# Designing a minibinder against a DUF3060 protein

The target is a DUF3060 domain-containing protein from Mycobacteriaceae.

Target sequence: MNWTTVAGALATCVVTIAVTPAAPPPAAHAKNGDTHVTGQGLEQTLDCNESTLIVNGTSNIVTAKGTCWAVTVMGSSNTVVADTVVNDITVYGWDATVFYKNGDPFIWDRGRELGMVNRIQRVGP

Starting binder: SRRRYFKRLQKDFLEDLLANGVDPETVSELIAAADDADDDDDVAAATKLIASTLGLSLKDFFTALGIFADAKNQ

Predicted complex (target, then binder):
């Protein structure tokens, strides 16, 4: 990897700010974009940093620190353990598990309409 | 939208089947069904139709979607 190019890219991030007269407001609704975890059998710990965490693939385990704006789980047998979820937890998956410690998110278990069983539960800190 | 994200995943999966020559008439009809789904009830009905037509249990269908998503991410 060419670190010179990486260093130049970091300095160029200021150029993106320079296109923002009156800097864009921080995203109250996941303006920090999406955080994607897609794989098979991955085990990851990450800082959600007010993004929407999207987990896909199979048999992944994601420990999400900080605050997630939202959590979306697809695929099969994926597990999310989140510190805080603000807006929603939405599951389009088979055998998904979502544990969250804080927040009062809206819960959409779309698998339930298909007769599938997912586990979405608030858990103790 | 979360619904739109899931619908795109299903459509991309079906388009991959079509590109690989899998029963093009049947798969084309399934793509149309996925596109026509407007609300969450329609998406659920389309999902059941797709899985059953492909001869997959819901477990196997969602597992296949997950594998497909991982393969596309590479």
């Amino acid at each position: 990897m060419n670190w010179t190019t990486v260093a130049g890219a970091l300095a160029t991030c200021v150029v993106t700010i320079a296109v923002t007269p009156a800097a864009p407001p921080p995203a109250a609704h996941a303006k920090n974009g999406d955080t994607h975890v897609t794989g098979q059998g991955l085990e990851q710990t990450l800082d959600c940093n007010e993004s929407t965490l999207i987990v896909n693939g199979t048999s992944n385990i994601v420990t999400a620190k900080g605050t997630c704006w939202a959590v979306t789980v697809m695929g099969s047998s994926n597990t999310v353990v989140a510190d805080t979820v603000v807006n929603d937890i939405t599951v389009y998956g088979w055998d998904a598990t979502v544990f969250y410690k804080n927040g009062d998110p809206f819960i959409w278990d779309r698998g339930r309409e298909l007769g599938m069983v997912n586990r979405i539960q608030r858990v103790g800190p | 939208s979360r619904r739109r994200y899931f619908k795109r995943l299903q459509k991309d999966f079906l388009e991959d089947l079509l590109a690989n020559g899998v029963d093009p008439e049947t798969v084309s009809e399934l793509i149309a069904a996925a596109d026509d789904a407007d609300d969450d009830d329609d998406v659920a009905a389309a999902t059941k139709l797709i899985a059953s037509t492909l001869g997959l249990s819901l477990k196997d269908f969602f597992t296949a979607l997950g594998i497909f998503a991982d393969a596309k991410n590479q």

Every structure and binding outcome described here comes from computation, not from experiment.

## Helices 4 and 1 of the binder

Can you tell me if changing the binder's isoleucine 67 to serine compromises binding? Yes, predicted binding is severely compromised. Either side chain, in helix 4, only grazes the target's Gln40 and Thr58, so the contacts don't explain the loss. One possibility is that a small polar residue supports the binder's own fold less well.

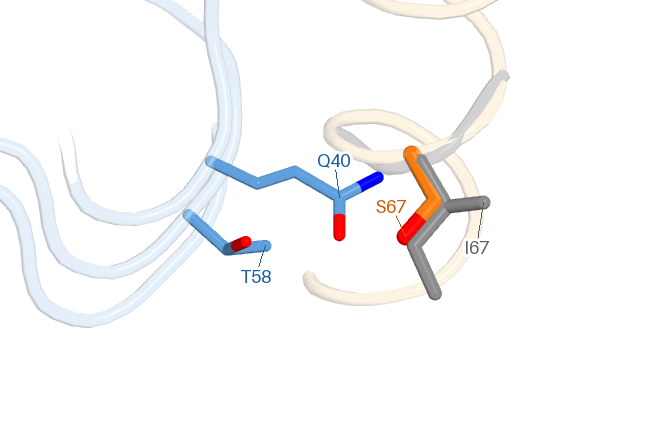
Isoleucine 67 to serine beside target Gln40 and Thr58, with the old side chain gray, the new one orange and target residues blue. The close-ups each come from a single predicted structure, whose polar contacts are dashed; the text counts only contacts that most of the models share.

What's the verdict on tyrosine 5 to histidine, in helix 1? Unfavourable, with much weaker predicted binding. Tyrosine rests against the target's His36, Ile54 and Met74, and histidine loses the His36 contact. The binder also shifts: its Arg2 stops packing against target Thr72, while its Asp40 gains a backbone hydrogen bond with target Arg110. No single contact clearly accounts for the drop.

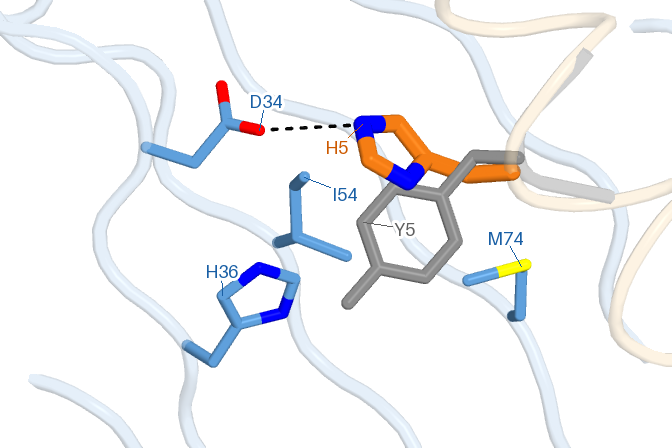
Tyrosine 5 to histidine near target His36, Ile54 and Met74, with the old binder overlaid on the new pose.

Would a candidate with phenylalanine 62 to valine, glycine 66 to serine and isoleucine 67 to threonine hurt the binder's grip? Yes, it is predicted to weaken binding greatly, and no reliable pose emerges. In the current lead, Phe62 of helix 4 nestles among the target's Tyr92, Gly93, Trp94, Leu114 and Met116, while Gly66 and Ile67 only skim the surface. Valine probably cannot fill that largely hydrophobic patch, though any of the substitutions could be responsible.

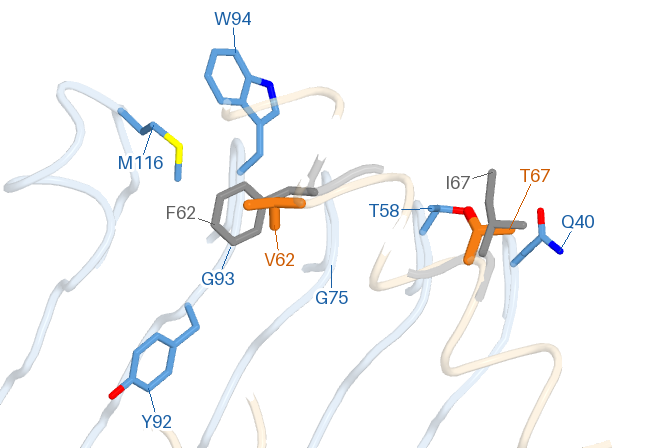
Phenylalanine 62 to valine and isoleucine 67 to threonine, placed on the earlier pose near target Gln40, Tyr92 and Trp94.

## Helix 3 and the target's helical residues

Does lysine 48 to arginine compromise binding? It doesn't; predicted binding strengthens, and this candidate becomes the current lead. Arginine keeps lysine's contact with target Leu114 and adds a hydrogen bond to the backbone of target Glu113. Its longer reach and broad hydrogen-bonding tip may help in this pose. Elsewhere, binder Tyr5 trades its contact with target His36 for a hydrogen bond to Asp34, and binder Arg2 no longer packs against target Thr72.

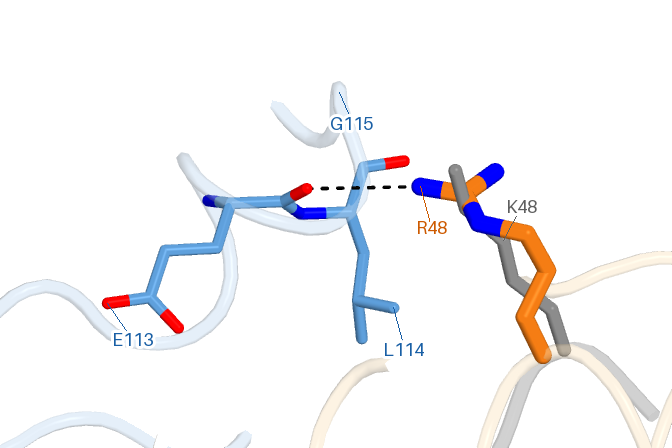
Lysine 48 to arginine beside target Glu113, Leu114 and Gly115.

## Across the target's strands and loops

What's the verdict on tyrosine 5 to arginine, leucine 9 to phenylalanine and aspartate 38 to glutamate? Unfavourable: predicted binding is far weaker, and the binder cannot be placed with confidence. In the current lead, Tyr5 and Leu9 both lean on target Met74, while the binder's loop residue Asp38 has no lasting target contact. Positive charge or extra bulk near that methionine may fit poorly, but the effects cannot be separated.

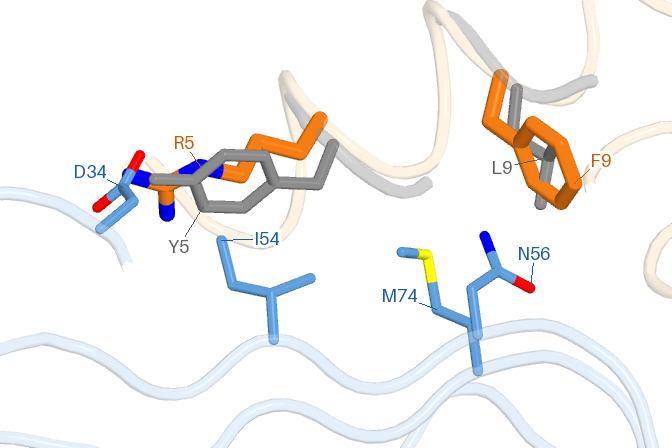
Tyrosine 5 to arginine and leucine 9 to phenylalanine, placed on the earlier pose near target Asp34, Ile54 and Met74.

Would alanine 69 to glycine hurt the binder's grip on the target? Yes, it is expected to weaken binding. Alanine's methyl group, on helix 4, sits against target Asn56. Glycine only brushes Asn56 and Thr38, and binder Asn73 loses its own contact with Thr38. Removing the methyl likely costs close packing and may loosen the end of the helix.

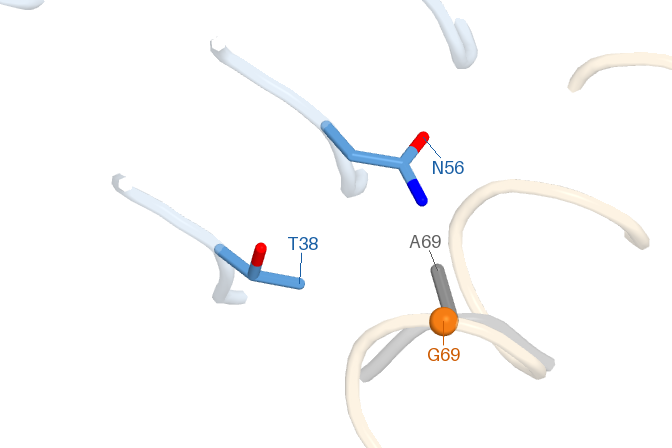
Alanine 69 to glycine beside target Thr38 and Asn56.

Can you tell me if tyrosine 5 to alanine, phenylalanine 6 to isoleucine and aspartate 70 to tyrosine together compromise binding? Yes, predicted binding falls sharply, leaving no dependable pose. Helix 1 gives up the rings that cover the target's Ile54, Met74 and Tyr92, and helix 4 gives up the aspartate that hydrogen-bonds to target Gln40. Lost aromatic packing is a plausible cause, though no substitution is tested alone.

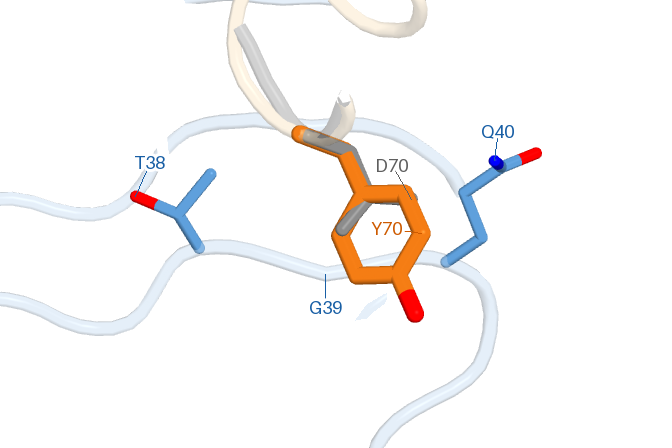
Aspartate 70 to tyrosine, placed on the earlier pose beside target Thr38, Gly39 and Gln40.

## Around the target's Trp94 and Leu114

What's the verdict on leucine 58 to threonine with lysine 59 to aspartate? Strongly unfavourable for predicted binding, with the pose left uncertain. In the current lead, Leu58 of helix 4 meets the target's Trp94, Leu114 and Met116, and its neighbour Lys59 lies against Trp94. Both replacements offer less hydrocarbon to this greasy patch and are less suited to a helix, either of which could explain the loss.

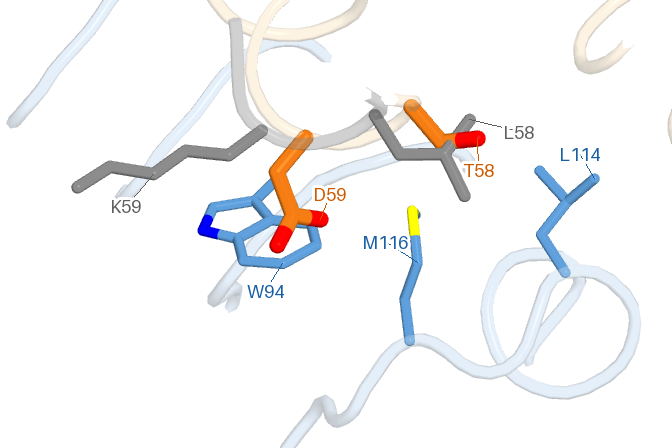
Leucine 58 to threonine and lysine 59 to aspartate, placed on the earlier pose near target Trp94, Leu114 and Met116.

Would aspartate 40 to asparagine, alanine 44 to glutamate and phenylalanine 62 to tyrosine loosen the grip? Yes, modelled binding is far weaker, with no convincing pose. The binder's Asp40 forms a salt bridge with target Arg110 and a hydrogen bond with Tyr92, and neutral asparagine cannot keep the bridge. Glutamate brings a charge to where Ala44 touches target Leu114, and tyrosine adds a hydroxyl to the hydrophobic seat of Phe62. Each could contribute.

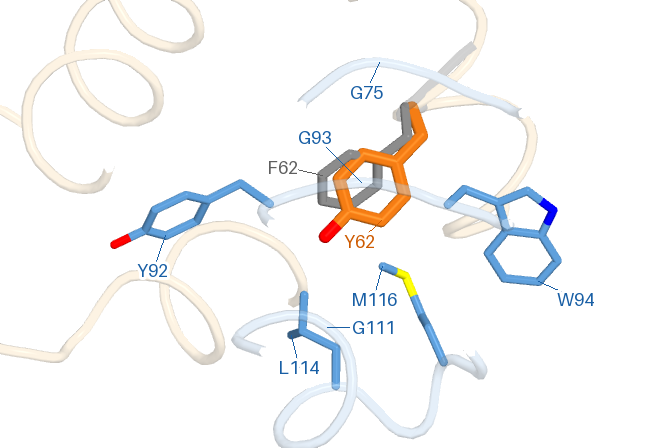
Phenylalanine 62 to tyrosine, placed on the earlier pose among target Tyr92, Trp94, Leu114 and Met116.

## The two ends of the binder

Does arginine 2 to proline with aspartate 70 to tyrosine compromise binding? It doesn't; predicted binding improves, and both substitutions join the current lead. Proline keeps a contact with target Thr90 but gives up arginine's salt bridge to Asp88. Tyrosine loses the hydrogen bond to target Gln40 but spreads over Thr38 as well as Gly39 and Gln40, and the pose shifts. Broader packing may help, and proline is often comfortable at the start of a helix, but neither can take sole credit.

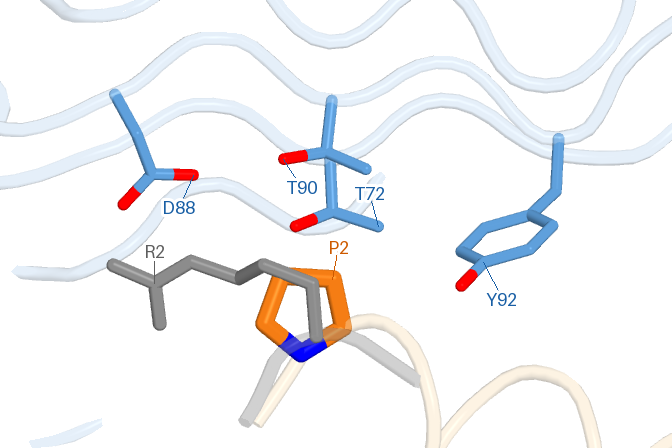
Arginine 2 to proline near target Asp88 and Thr90, with the old binder overlaid on the new pose.

What's the verdict on tyrosine 5 to phenylalanine, tyrosine 70 to glutamate and asparagine 73 to aspartate? Unfavourable, with far weaker predicted binding and no trustworthy placement. Phenylalanine lacks the hydroxyl with which Tyr5 can bond to target Asp34. In helix 4, acids replace the neutral residues that cover target Thr38, Gly39 and Gln40, and they may pack poorly or repel each other. Which change matters most is unresolved.

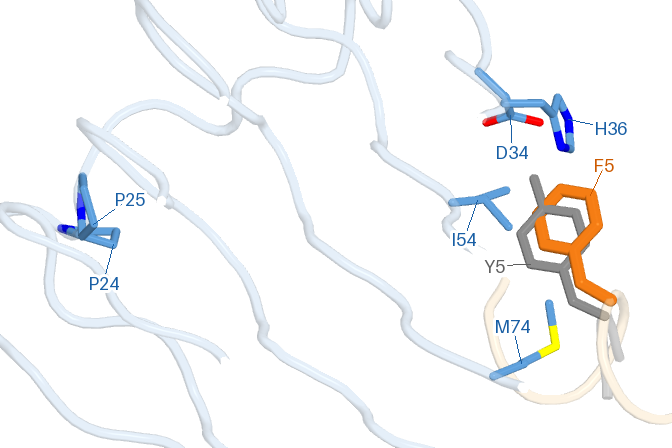
Tyrosine 5 to phenylalanine near target Pro24, Asp34, Ile54 and Met74.

## Helix 1 and the middle helices

Would phenylalanine 13 to leucine hurt the binder's grip? No, binding is expected to hold about steady, and the current lead keeps Phe13. The phenylalanine touches target Trp3, whereas leucine, in a shifted pose, touches target Leu10. One hydrophobic contact replaces another, suggesting little need for a precise fit here.

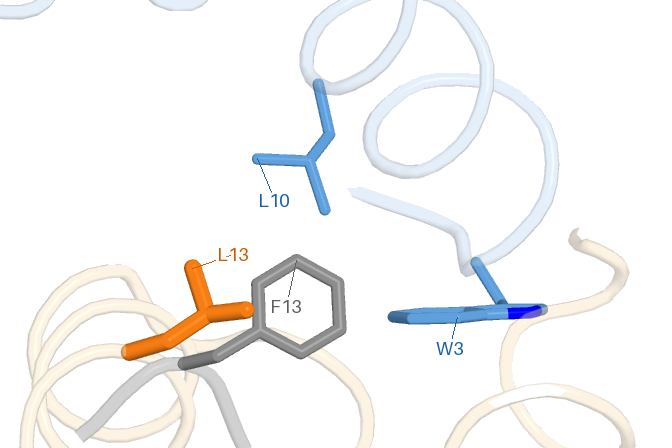
Phenylalanine 13 to leucine with target Trp3 and Leu10.

Can you tell me if tyrosine 5 to aspartate, alanine 34 to valine and aspartate 40 to glutamate compromise binding? They don't; predicted binding strengthens, and all three are carried forward. Glu40 keeps the salt bridge to target Arg110 and makes a hydrogen bond to Tyr92 that Asp40 lacks in the outgoing lead. Asp5 loses tyrosine's bond to target Asp34 and its contact with Pro24, and scarcely reaches Ile54 and Met74. Position 34, in helix 2, makes no steady target contact either way. The pose shifts, and binder Leu17 leaves target Trp3. Glutamate's extra reach may offset these losses, but its effect is not isolated.

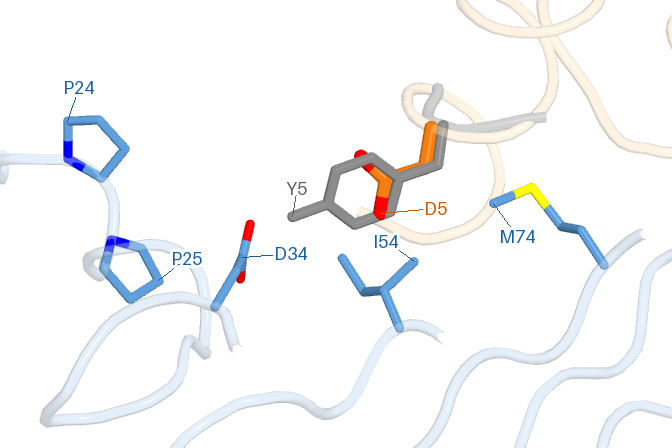
Tyrosine 5 to aspartate near target Pro24, Asp34, Ile54 and Met74.

## Around the target's Met74

What's the verdict on phenylalanine 6 to arginine? Unfavourable: predicted binding drops steeply, and no clear pose is found. In the current lead, this helix 1 ring lies against the target's Met74 and Tyr92. Since the substitution comes alone, it suggests that this surface prefers a hydrophobic ring to a flexible, charged chain.

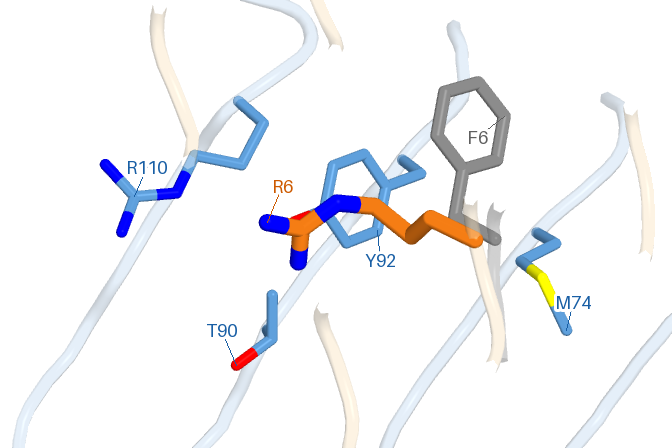
Phenylalanine 6 to arginine, placed on the earlier pose near target Met74, Tyr92 and Arg110.

Would glycine 66 to threonine hurt the grip? Yes, it is predicted to weaken binding greatly, leaving the binder without a reliable placement. Gly66 makes only glancing contact with the target's Asn56, Gly57, Thr58 and Gly75. Having no side chain probably lets helix 4 lie close to them, where a branched threonine would crowd the surface.

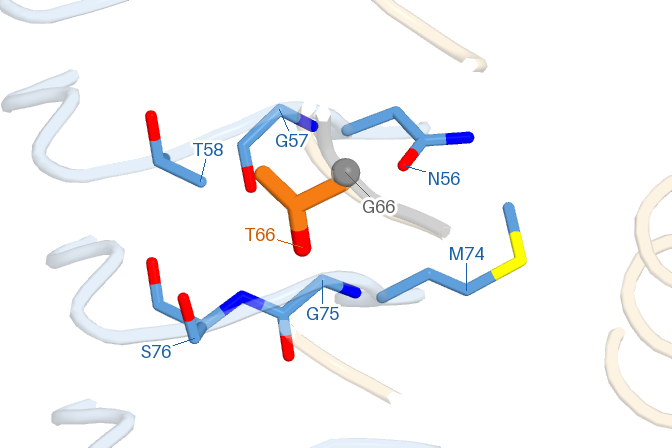
Glycine 66 to threonine, placed on the earlier pose near target Asn56, Gly57, Thr58 and Gly75.

Does leucine 9 to tryptophan with arginine 48 to valine compromise binding? No, predicted binding is about the same, so the current lead stays. Tryptophan touches target Met74 as leucine does, while valine hardly reaches target Leu114, which arginine rests against. The binder's Pro2, Leu58 and Thr63 gain packing against target Tyr92, Trp94 and Ser76, respectively. However, its Lys59 and Thr63 lose hydrogen bonds to Trp94, and Lys59 leaves target Met116. These gains and losses may cancel.

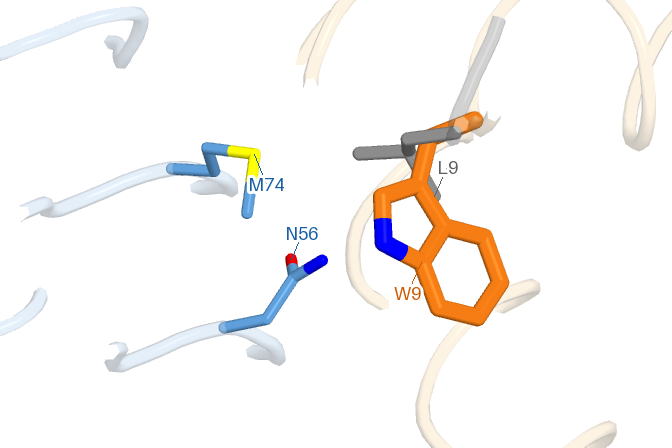
Leucine 9 to tryptophan beside target Asn56 and Met74.

## The whole interface

The best design overall combines arginine 2 to proline, tyrosine 5 to aspartate, alanine 34 to valine, aspartate 40 to glutamate, lysine 48 to arginine and aspartate 70 to tyrosine. It is predicted to bind far better than the starting binder, with a confidently modelled interface.

Final binder: SPRRDFKRLQKDFLEDLLANGVDPETVSELIAAVDDADDEDDVAAATRLIASTLGLSLKDFFTALGIFAYAKNQ

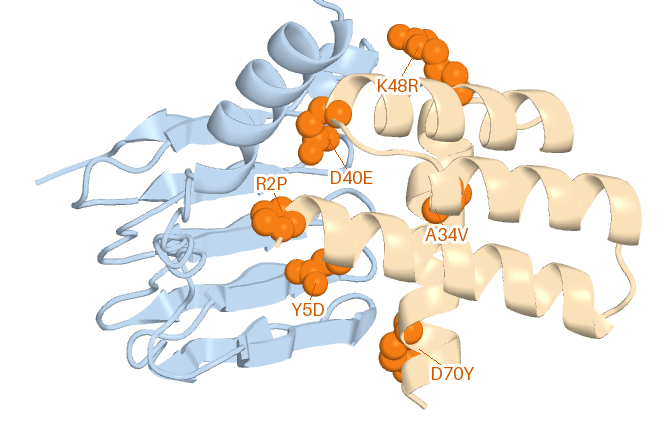
The final complex, with the target pale blue, the binder pale orange and side chains that differ from the start shown as orange spheres.

What does this target want from a binder? The predictions favour a hydrophobic centre: binder Phe62 against target Tyr92, Trp94, Leu114 and Met116, supported by Leu58 and the long chain of Lys59, with binder Phe6 and Leu9 covering target Met74. Around that centre, they favour an acid at binder position 40 facing target Arg110, arginine over lysine at 48, and, in company with Pro2, a tyrosine at 70 over target Gly39 and Gln40. Where helix 4 passes target Asn56, they favour glycine at 66 and alanine at 69.

The predictions argue against arginine at binder position 6, added bulk at 66, serine at 67 and glycine at 69. Combinations that shrink positions 58 and 62 or make them more polar also fare badly. Position 5 is less clear, since histidine alone is costly, yet aspartate appears in the best design. Outer contacts such as the salt bridge to target Asp88 can be traded away, but every predicted gain leaves the hydrophobic centre in place.